Biochemist: Which surface of the target does this antibody Fv cover? The target is a YcgL domain-containing protein from Oxalobacteraceae.

Target: MKVDVYKRPDSDGLFSYLVVPHQKPMPQEVTNTDWQLHEQDVNFERDGRRHFTLQSEDAYRQIGEKGYAISHLSERAGDGAA

Starting design: VH: QVQLQESGPGLVKPSETLSLTCTVSGGSSSISRYYWGWIRQPPGKGLEWIGSIIGSGYTNYNPSLKSRVTISVDTSKNQFSLKMNSMTAADTAVYYCARILFVDSLSTSEYNSLAFAYWGQGTLVTVSS VL: QSALTQPPSVSGAPGQRVAISCTGSSAGFADGIDVHWYQQLPRTAPKLLIYGNNKRPSGVPDRFSGSQSGTSASLVITGLQPEDEADYFCQSEDDSLNAEVFGTGTKVTVL

The predicted pose of the binder on its target:
Amino acid sequence: MKVDVYKRPDSDGLFSYLVVPHQKPMPQEVTNTDWQLHEQDVNFERDGRRHFTLQSEDAYRQIGEKGYAISHLSERAGDGAA
Amino acid sequence: QVQLQESGPGLVKPSETLSLTCTVSGGSSSISRYYWGWIRQPPGKGLEWIGSIIGSGYTNYNPSLKSRVTISVDTSKNQFSLKMNSMTAADTAVYYCARILFVDSLSTSEYNSLAFAYWGQGTLVTVSS
Amino acid sequence: QSALTQPPSVSGAPGQRVAISCTGSSAGFADGIDVHWYQQLPRTAPKLLIYGNNKRPSGVPDRFSGSQSGTSASLVITGLQPEDEADYFCQSEDDSLNAEVFGTGTKVTVL
């Protein structure tokens, strides 16, 4: 499917990725984060591989369930992590 | 510093189930914020990846072991575990738990790889009658 | 399955340069596949030495360097020191199996 991919710094130099179907709005539950557009209108295939740290099968499952996929429980990840 | 420590039986009888636990402590050690793997090493031999737990709890296993391996997480104890059924003498090895580092590819922004940045000390599991 | 192939051993005198190769079992590494390297000192756990083909974690000396050319990867140790005597493993992904794969391992001996 075509997606927009957002990236945010995480602890220890890792990054979190947020994948949203192309032209869909940012999920409201990520309002307290500093997500930066990383890629726009890219092909995200269900090929069994990892794309932007997300296993493609898991990403498709998340998108089907909640409308987006995320590589971490990352609404809290790079901010105030203890 | 984050610390990983394997625990479980050092001796398992043939055909029984191995159950190992990795306890994560120190530093930024919340198990739900990071991703984890199990690797083993038969004495005097090389490293073999057993499996990983990534994303929203998605498990991925070595195809040669997949039928008898389960990896799970217990967030209340800050632990993750390995179960391996039908143990044989060939499964005698040092078992390591590890924390995963995702590495962005410089040649493409689409794919990334897994490295194992932090390792436990390892625990020897011997399969013997 | 297809462990990555490494020489069983290499050796050098202190101060010398040694190189360790790592090759896949088919036509090399696929596009976008990185190689990582681990050092395992005697009776210890492996330690991440090089990630993303050529990047060093904090605390790894710059005498360790890595490269990847699509058909093979290489770890180079310059200024070889006695404490570098260890086993070295490469690791990458088998894209046909979606599995992590380690190399066969190389023992470095310091003469």
């Amino acid at each position: 499917m075509k997606v927009d991919v957002y990236k945010r710094p995480d602890s220890d130099g890792l990054f979190s990725y947020l994948v949203v179907p192309h032209q869909k709005p940012m999920p409201q539950e990520v309002t307290n984060t500093d997500w930066q557009l990383h890629e726009q209108d890219v092909n995200f295939e269900r090929d069994g591989r990892r794309h932007f740290t997300l296993q493609s099968e898991d990403a498709y499952r998340q998108i089907g369930e909640k409308g987006y996929a995320i590589s971490h429980l990352s609404e809290r990840a790079g901010d105030g992590a203890a | 510093q984050v610390q990983l420590q394997e625990s479980g039986p050092g001796l398992v009888k043939p055909s029984e189930t191995l159950s190992l636990t990795c306890t994560v402590s120190g530093g930024s050690s919340s198990i739900s914020r990071y991703y984890w793997g199990w690797i083993r090493q038969p004495p005097g031999k090389g490293l073999e990846w057993i499996g990983s737990i990534i994303g929203s709890g998605y498990t991925n296993y070595n195809p040669s072991l997949k039928s008898r391996v389960t990896i799970s997480v217990d967030t209340s104890k800050n632990q993750f575990s390995l179960k391996m059924n039908s143990m044989t003498a060939a499964d005698t090895a040092v078992y390591y738990c590890a924390r995963i580092l995702f590495v962005d590819s410089l040649s493409t922004s689409e794919y990334n790889s897994l490295a194992f940045a932090y390792w436990g000390q390892g625990t020897l599991v011997t399969v013997s009658s | 399955q297809s462990a990555l192939t490494q020489p069983p051993s290499v050796s050098g005198a202190p101060g010398q340069r040694v190189a360790i190769s790592c090759t896949g079992s088919s036509a090399g590494f696929a596009d976008g596949i990185d190689v990582h390297w681990y050092q395992q000192l005697p009776r210890t756990a492996p330690k991440l030495l090089i990630y993303g083909n050529n990047k060093r974690p904090s605390g790894v000396p710059d005498r360790f360097s890595g490269s990847q050319s699509g058909t093979s990867a290489s770890l180079v140790i310059t200024g070889l020191q006695p404490e570098d005597e260890a086993d070295y493993f490469c690791q990458s992904e088998d894209d046909s199996l979606n599995a992590e794969v380690f190399g066969t391992g190389t023992k470095v001996t310091v003469l």

Structural biologist: Mostly loops and strands, rich in charged residues. Every structure and outcome here comes from computation, not measurement. Numbering is sequential along each chain; binder residues are marked heavy or light, and the rest are the target's.

Biochemist: Heavy Ser113 grazes Arg50, and heavy Leu114 rests against it. Is heavy Ser113Trp/Leu114Asn a stronger binder?

Structural biologist: No, it's predicted to be weaker, with no reliable pose. Added bulk or lost nonpolar packing beside Arg50 could be responsible.

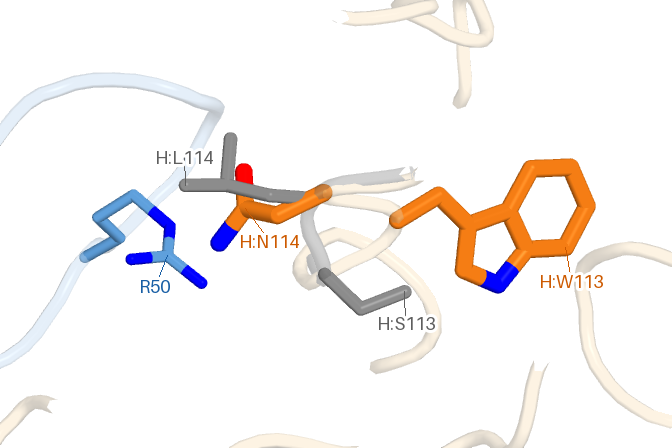
Heavy Ser113Trp/Leu114Asn is overlaid on the earlier pose near Arg50, with old side chains gray, new ones orange and target residues blue. Each close-up shows one of several predicted models, with close polar atoms joined by dashes; a bond that most other predictions lack is treated as absent in the text.

Biochemist: Heavy Arg99 pairs with Asp12 and light Glu93 with Arg50; heavy Ser109 hydrogen-bonds to Glu39, and light Asn98 to Gly48's backbone. How does heavy Arg99Lys/Ser109Trp with light Glu93Arg/Asn98Lys compare with the start?

Structural biologist: It's expected to bind more weakly. Its placement is uncertain, but positive charges near Arg50 may be repelled.

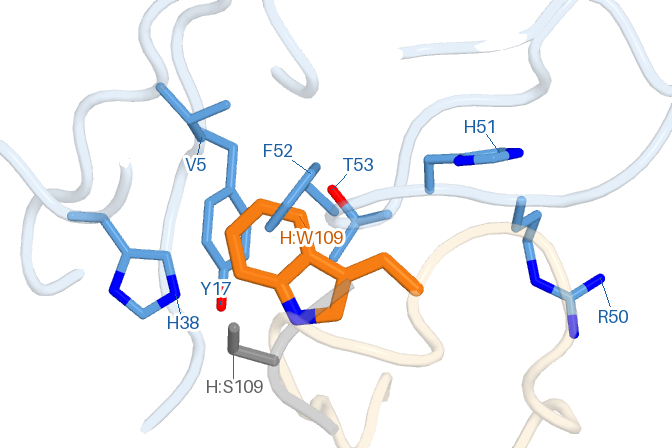
Heavy Ser109Trp is overlaid on the earlier pose, with Tyr17, His51 and Phe52.

Biochemist: Heavy Arg33 contacts Asp10 and His72, and heavy Asn112 lies against Phe52 and Thr53. True or false: heavy Arg33Lys/Ser109His/Asn112Leu with light Glu93Asp binds less tightly than the start.

Structural biologist: True, as modelled. No dependable pose emerges, though the salt bridges may need particular side-chain shapes as well as charges.

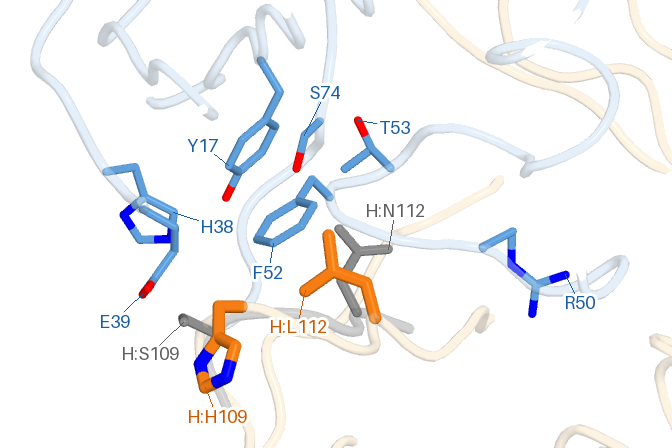
Heavy Ser109His/Asn112Leu appears with Glu39, Phe52 and Thr53.

Biochemist: Heavy Gly55 has no steady contact, while heavy Tyr58 covers Gln55, Glu57 and Asp58. Is heavy Gly55Arg/Tyr58Arg an improvement?

Structural biologist: No, a predicted regression, so the start stays. Arginines might seem suited to this acidic patch, and there's no trustworthy pose to explain the loss.

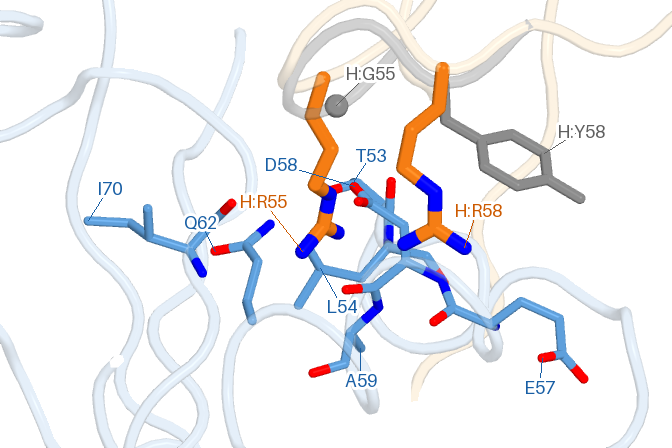
Heavy Gly55Arg/Tyr58Arg is overlaid on the earlier pose near Glu57 and Asp58.

Biochemist: Heavy Tyr35 bonds to His72's backbone, heavy Asp104 to Lys7 and Tyr17, and heavy Glu110 to His51 and Phe52, which heavy Asn112 also touches. Is heavy Tyr35Asn/Asp104Glu/Glu110Gly/Asn112Thr a stronger binder?

Structural biologist: Yes, far stronger by prediction, becoming the best design so far. Heavy Thr112 hydrogen-bonds to the backbones of Arg50, Phe52 and Thr53, and heavy Gly110 keeps the Phe52 backbone bond. Heavy Glu104 holds Tyr17, while heavy Asn35 brushes Leu73 and Ser74. Closer backbone pairing probably helps, but no edit is isolated.

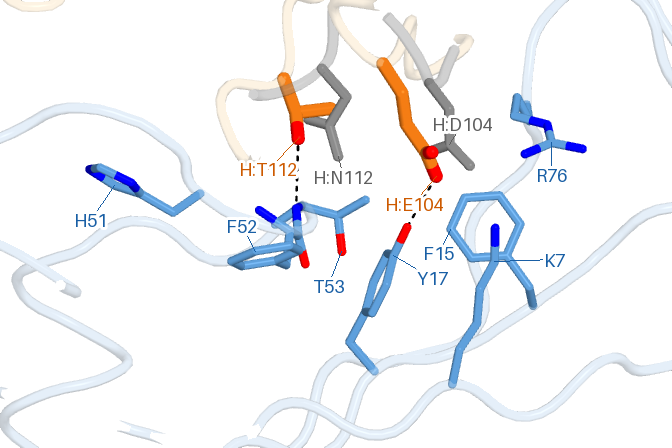
Heavy Asp104Glu/Asn112Thr appears with Tyr17, Phe52 and Thr53.

Biochemist: Heavy Tyr58 now leans on Gln55 and Asp58; heavy Asn60 lacks a steady partner. How does adding heavy Tyr58Asn/Asn60Asp affect binding?

Structural biologist: Computed binding is tighter, and both edits carry forward. Heavy Asn58 makes only glancing contact, while heavy Asp60 forms a salt bridge with Arg50 as light Glu93 and light Glu100 lose theirs. The new acid may be better placed.

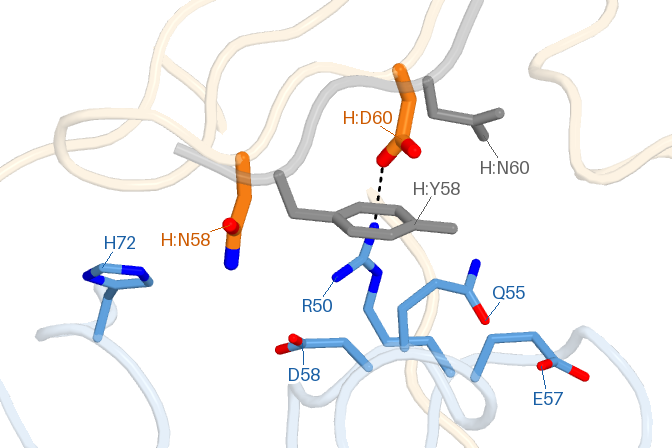
Heavy Tyr58Asn/Asn60Asp appears with Arg50, Gln55 and Asp58.

Biochemist: Here heavy Arg99 pairs with Glu75, and heavy Ser109's backbone bonds to His51. True or false: heavy Arg99Lys/Ser109Gln binds less tightly than the best design so far.

Structural biologist: True, it's predicted to bind less tightly. Both contacts survive, so the cost may be indirect: heavy Arg33 loses its Asp12 salt bridge, and heavy Asn35 its Leu73 bond.

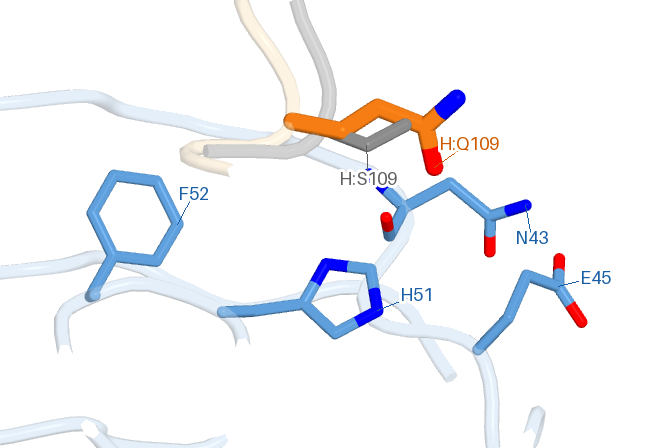
Heavy Ser109Gln appears with Asn43, Glu45 and His51.

Biochemist: Heavy Asn58 skims Asp58 and His72. Heavy Phe102 nestles against Arg50, Thr53 and Ser74, with backbone bonds to Glu75 and Ala77. Does heavy Asn58Phe/Phe102Ile improve binding?

Structural biologist: No, a large predicted regression. Heavy Phe58 gains packing on Gln55 and Asp58. Heavy Ile102 keeps the backbone bonds but packs only against Thr53, suggesting that the broad ring fills this site better.

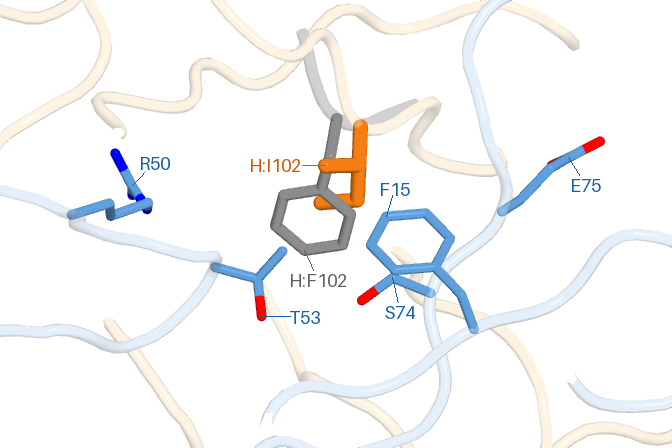
Heavy Phe102Ile appears with Arg50, Thr53 and Ser74.

Biochemist: Heavy Asn35 bonds to Leu73's backbone, and heavy Glu104 to Tyr17 and Arg76. Is heavy Asn35Met/Glu104Asp a stronger binder?

Structural biologist: No, it's modelled as far weaker. Heavy Met35 trades its hydrogen bond for packing against Arg50, and the shorter heavy Asp104 scarcely reaches Tyr17 and loses the Arg76 salt bridge. Those polar links probably matter.

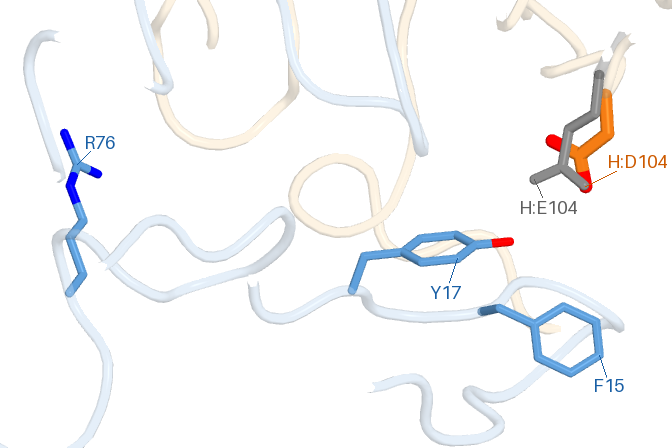
Heavy Glu104Asp appears with Tyr17 and Arg76.

Biochemist: Heavy Ile54 touches His72, and heavy Ser109 has its backbone bond to His51. How does heavy Ile54Glu/Ser109Met compare with the best design so far?

Structural biologist: It's predicted to bind more tightly and takes its place. Heavy Glu54 still touches His72. Heavy Met109 keeps the bond and spreads across Asn43, Glu45 and His51. Its flexible, nonpolar side chain plausibly buries more surface, though either edit could contribute.

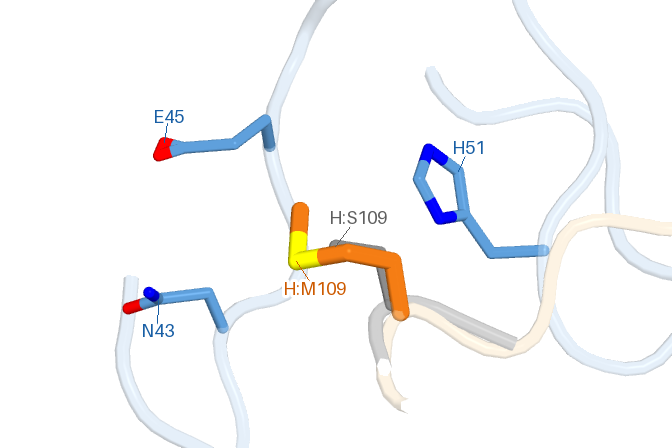
Heavy Ser109Met appears with Asn43, Glu45 and His51.

Biochemist: Heavy Arg33 engages Asp10, Ser11, Asp12, Leu14 and Leu73; heavy Leu114 meets Arg50; light Asp31 and light Asp95 contact Arg49. True or false: heavy Arg33His/Leu114Met with light Asp31Ala/Asp95Val binds less tightly.

Structural biologist: True, far less tightly in the prediction. Heavy His33 retains only Leu73, light Val95 still meets Arg49, and the other two disengage. Losing two salt bridges likely contributes.

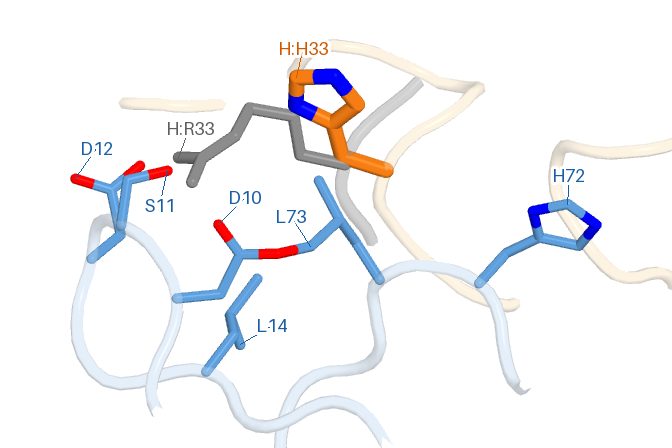
Heavy Arg33His appears with Asp10, Asp12 and Leu73.

Biochemist: Heavy Arg99 and heavy Phe102 both hold Glu75, light Ser58 bonds to Asp79's backbone, and light Glu93 grazes Gly48 through Arg50. Is heavy Arg99Ser/Phe102Pro with light Ser58Arg/Glu93Pro an improvement?

Structural biologist: No, a large computed regression, and the pose shifts. Of the four, only heavy Pro102 keeps a contact, with Thr53. Proline lacks an amide hydrogen, which probably helps undo the backbone pairing.

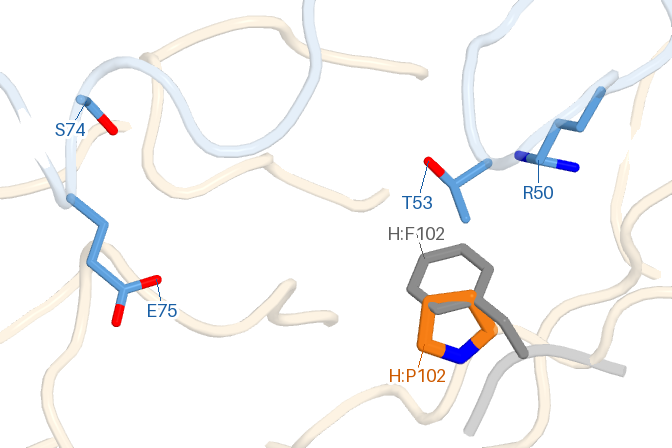
Heavy Phe102Pro appears with Arg50, Thr53 and Glu75.

Biochemist: Heavy Val103 brushes Ala77, and heavy Tyr111 lies against Arg49 and His51. Is the heavy Val103Pro/Tyr111Ile candidate a stronger binder?

Structural biologist: No, it's expected to be much weaker. Heavy Ile111 keeps both partners, but heavy Pro103 has none, and heavy Leu101 loses Ala77. Proline may distort the loop; the contacts don't fully explain so large a drop.

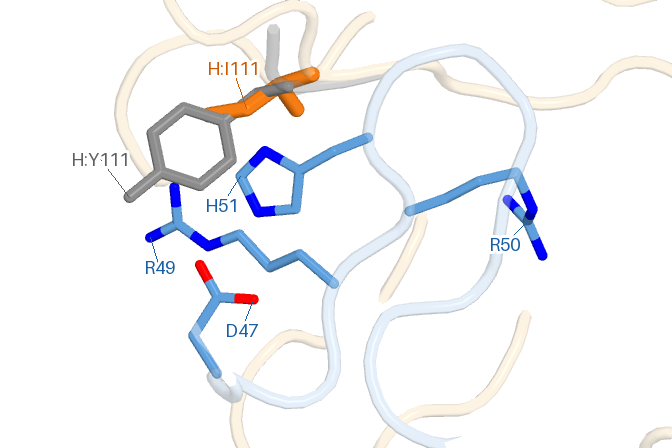
Heavy Tyr111Ile appears with Arg49 and His51.

Biochemist: Heavy Glu104 holds Tyr17 and Arg76, heavy Thr108 skims Val42 and Phe52, and heavy Gly110 and heavy Thr112 bond to the backbone around Phe52. How does heavy Glu104Asp/Thr108Ser/Gly110Leu/Thr112Glu compare?

Structural biologist: This candidate is predicted to bind far more weakly. Heavy Asp104 loses Tyr17, and heavy Glu112 loses Arg50. Heavy Leu110 presses on Val42 and Phe52 while heavy Met109 leaves Asn43 and His51, suggesting crowding.

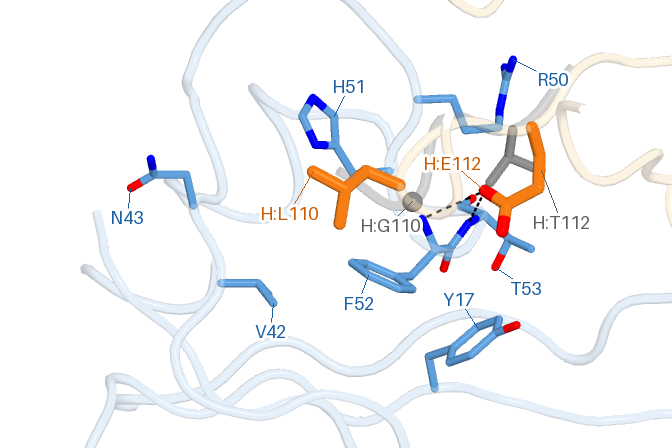
Heavy Gly110Leu/Thr112Glu appears with Val42, Phe52 and Thr53.

Biochemist: Heavy Tyr34 rests on Leu14 and Glu75; light Gly28 has no stable contact. True or false: heavy Tyr34Arg with light Gly28Asn binds less tightly.

Structural biologist: False; predicted binding is roughly equal, and neither edit is kept. Heavy Arg34 gains a Glu75 salt bridge and a bond to His72, but heavy Arg33 loses Asp12, perhaps cancelling the benefit. Light Asn28 stays unengaged.

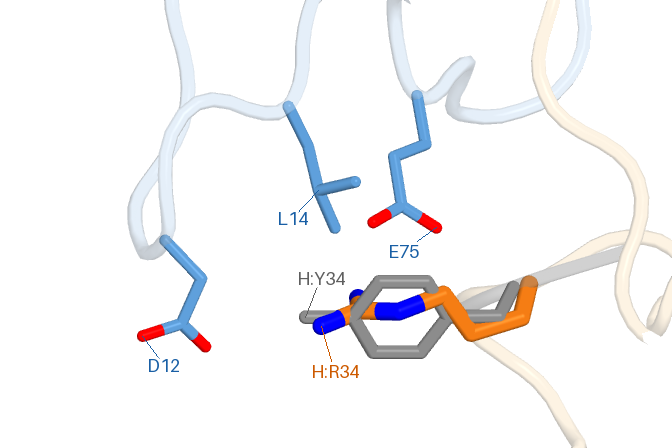
Heavy Tyr34Arg appears with Asp12, Leu14 and Glu75.

Biochemist: Which design is best overall?

Structural biologist: Heavy Tyr35Asn/Ile54Glu/Tyr58Asn/Asn60Asp/Asp104Glu/Ser109Met/Glu110Gly/Asn112Thr, with the light chain unchanged. Its interface is confidently modelled, and it's predicted to bind far better than the start.

Its sequence: VH: QVQLQESGPGLVKPSETLSLTCTVSGGSSSISRYNWGWIRQPPGKGLEWIGSIEGSGNTDYNPSLKSRVTISVDTSKNQFSLKMNSMTAADTAVYYCARILFVESLSTMGYTSLAFAYWGQGTLVTVSS VL: QSALTQPPSVSGAPGQRVAISCTGSSAGFADGIDVHWYQQLPRTAPKLLIYGNNKRPSGVPDRFSGSQSGTSASLVITGLQPEDEADYFCQSEDDSLNAEVFGTGTKVTVL

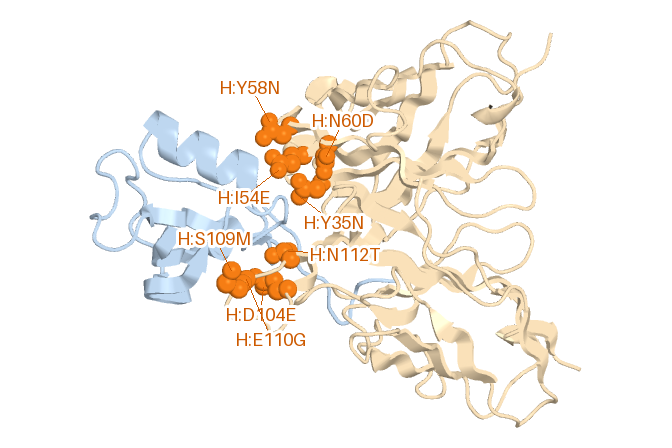
The whole final complex shows the target pale blue, the binder pale orange and side chains changed from the start as orange spheres.

Biochemist: What does this target want from a binder?

Structural biologist: The predictions favor a heavy CDR3 loop that pairs with the target's backbone along Arg50 to Thr53 and at Glu75 and Ala77. On the heavy chain, that suggests an aromatic ring at 102, glutamate at 104 for Tyr17 and Arg76, methionine at 109, glycine at 110 and threonine at 112.

Around that loop, they favor heavy Arg33 facing Asp10 and Asp12, heavy Arg99 facing Glu75, and a small polar heavy Asn35 beside Leu73. Heavy Tyr111 and heavy Leu114 supply packing against Arg49 and Arg50, while the light chain supports Arg49 and Asp79.

They disfavor proline at heavy 102 or 103, bulk at heavy 110 and 112, and added positive charge near Arg50. Every candidate combines edits, so each single-position preference remains an inference.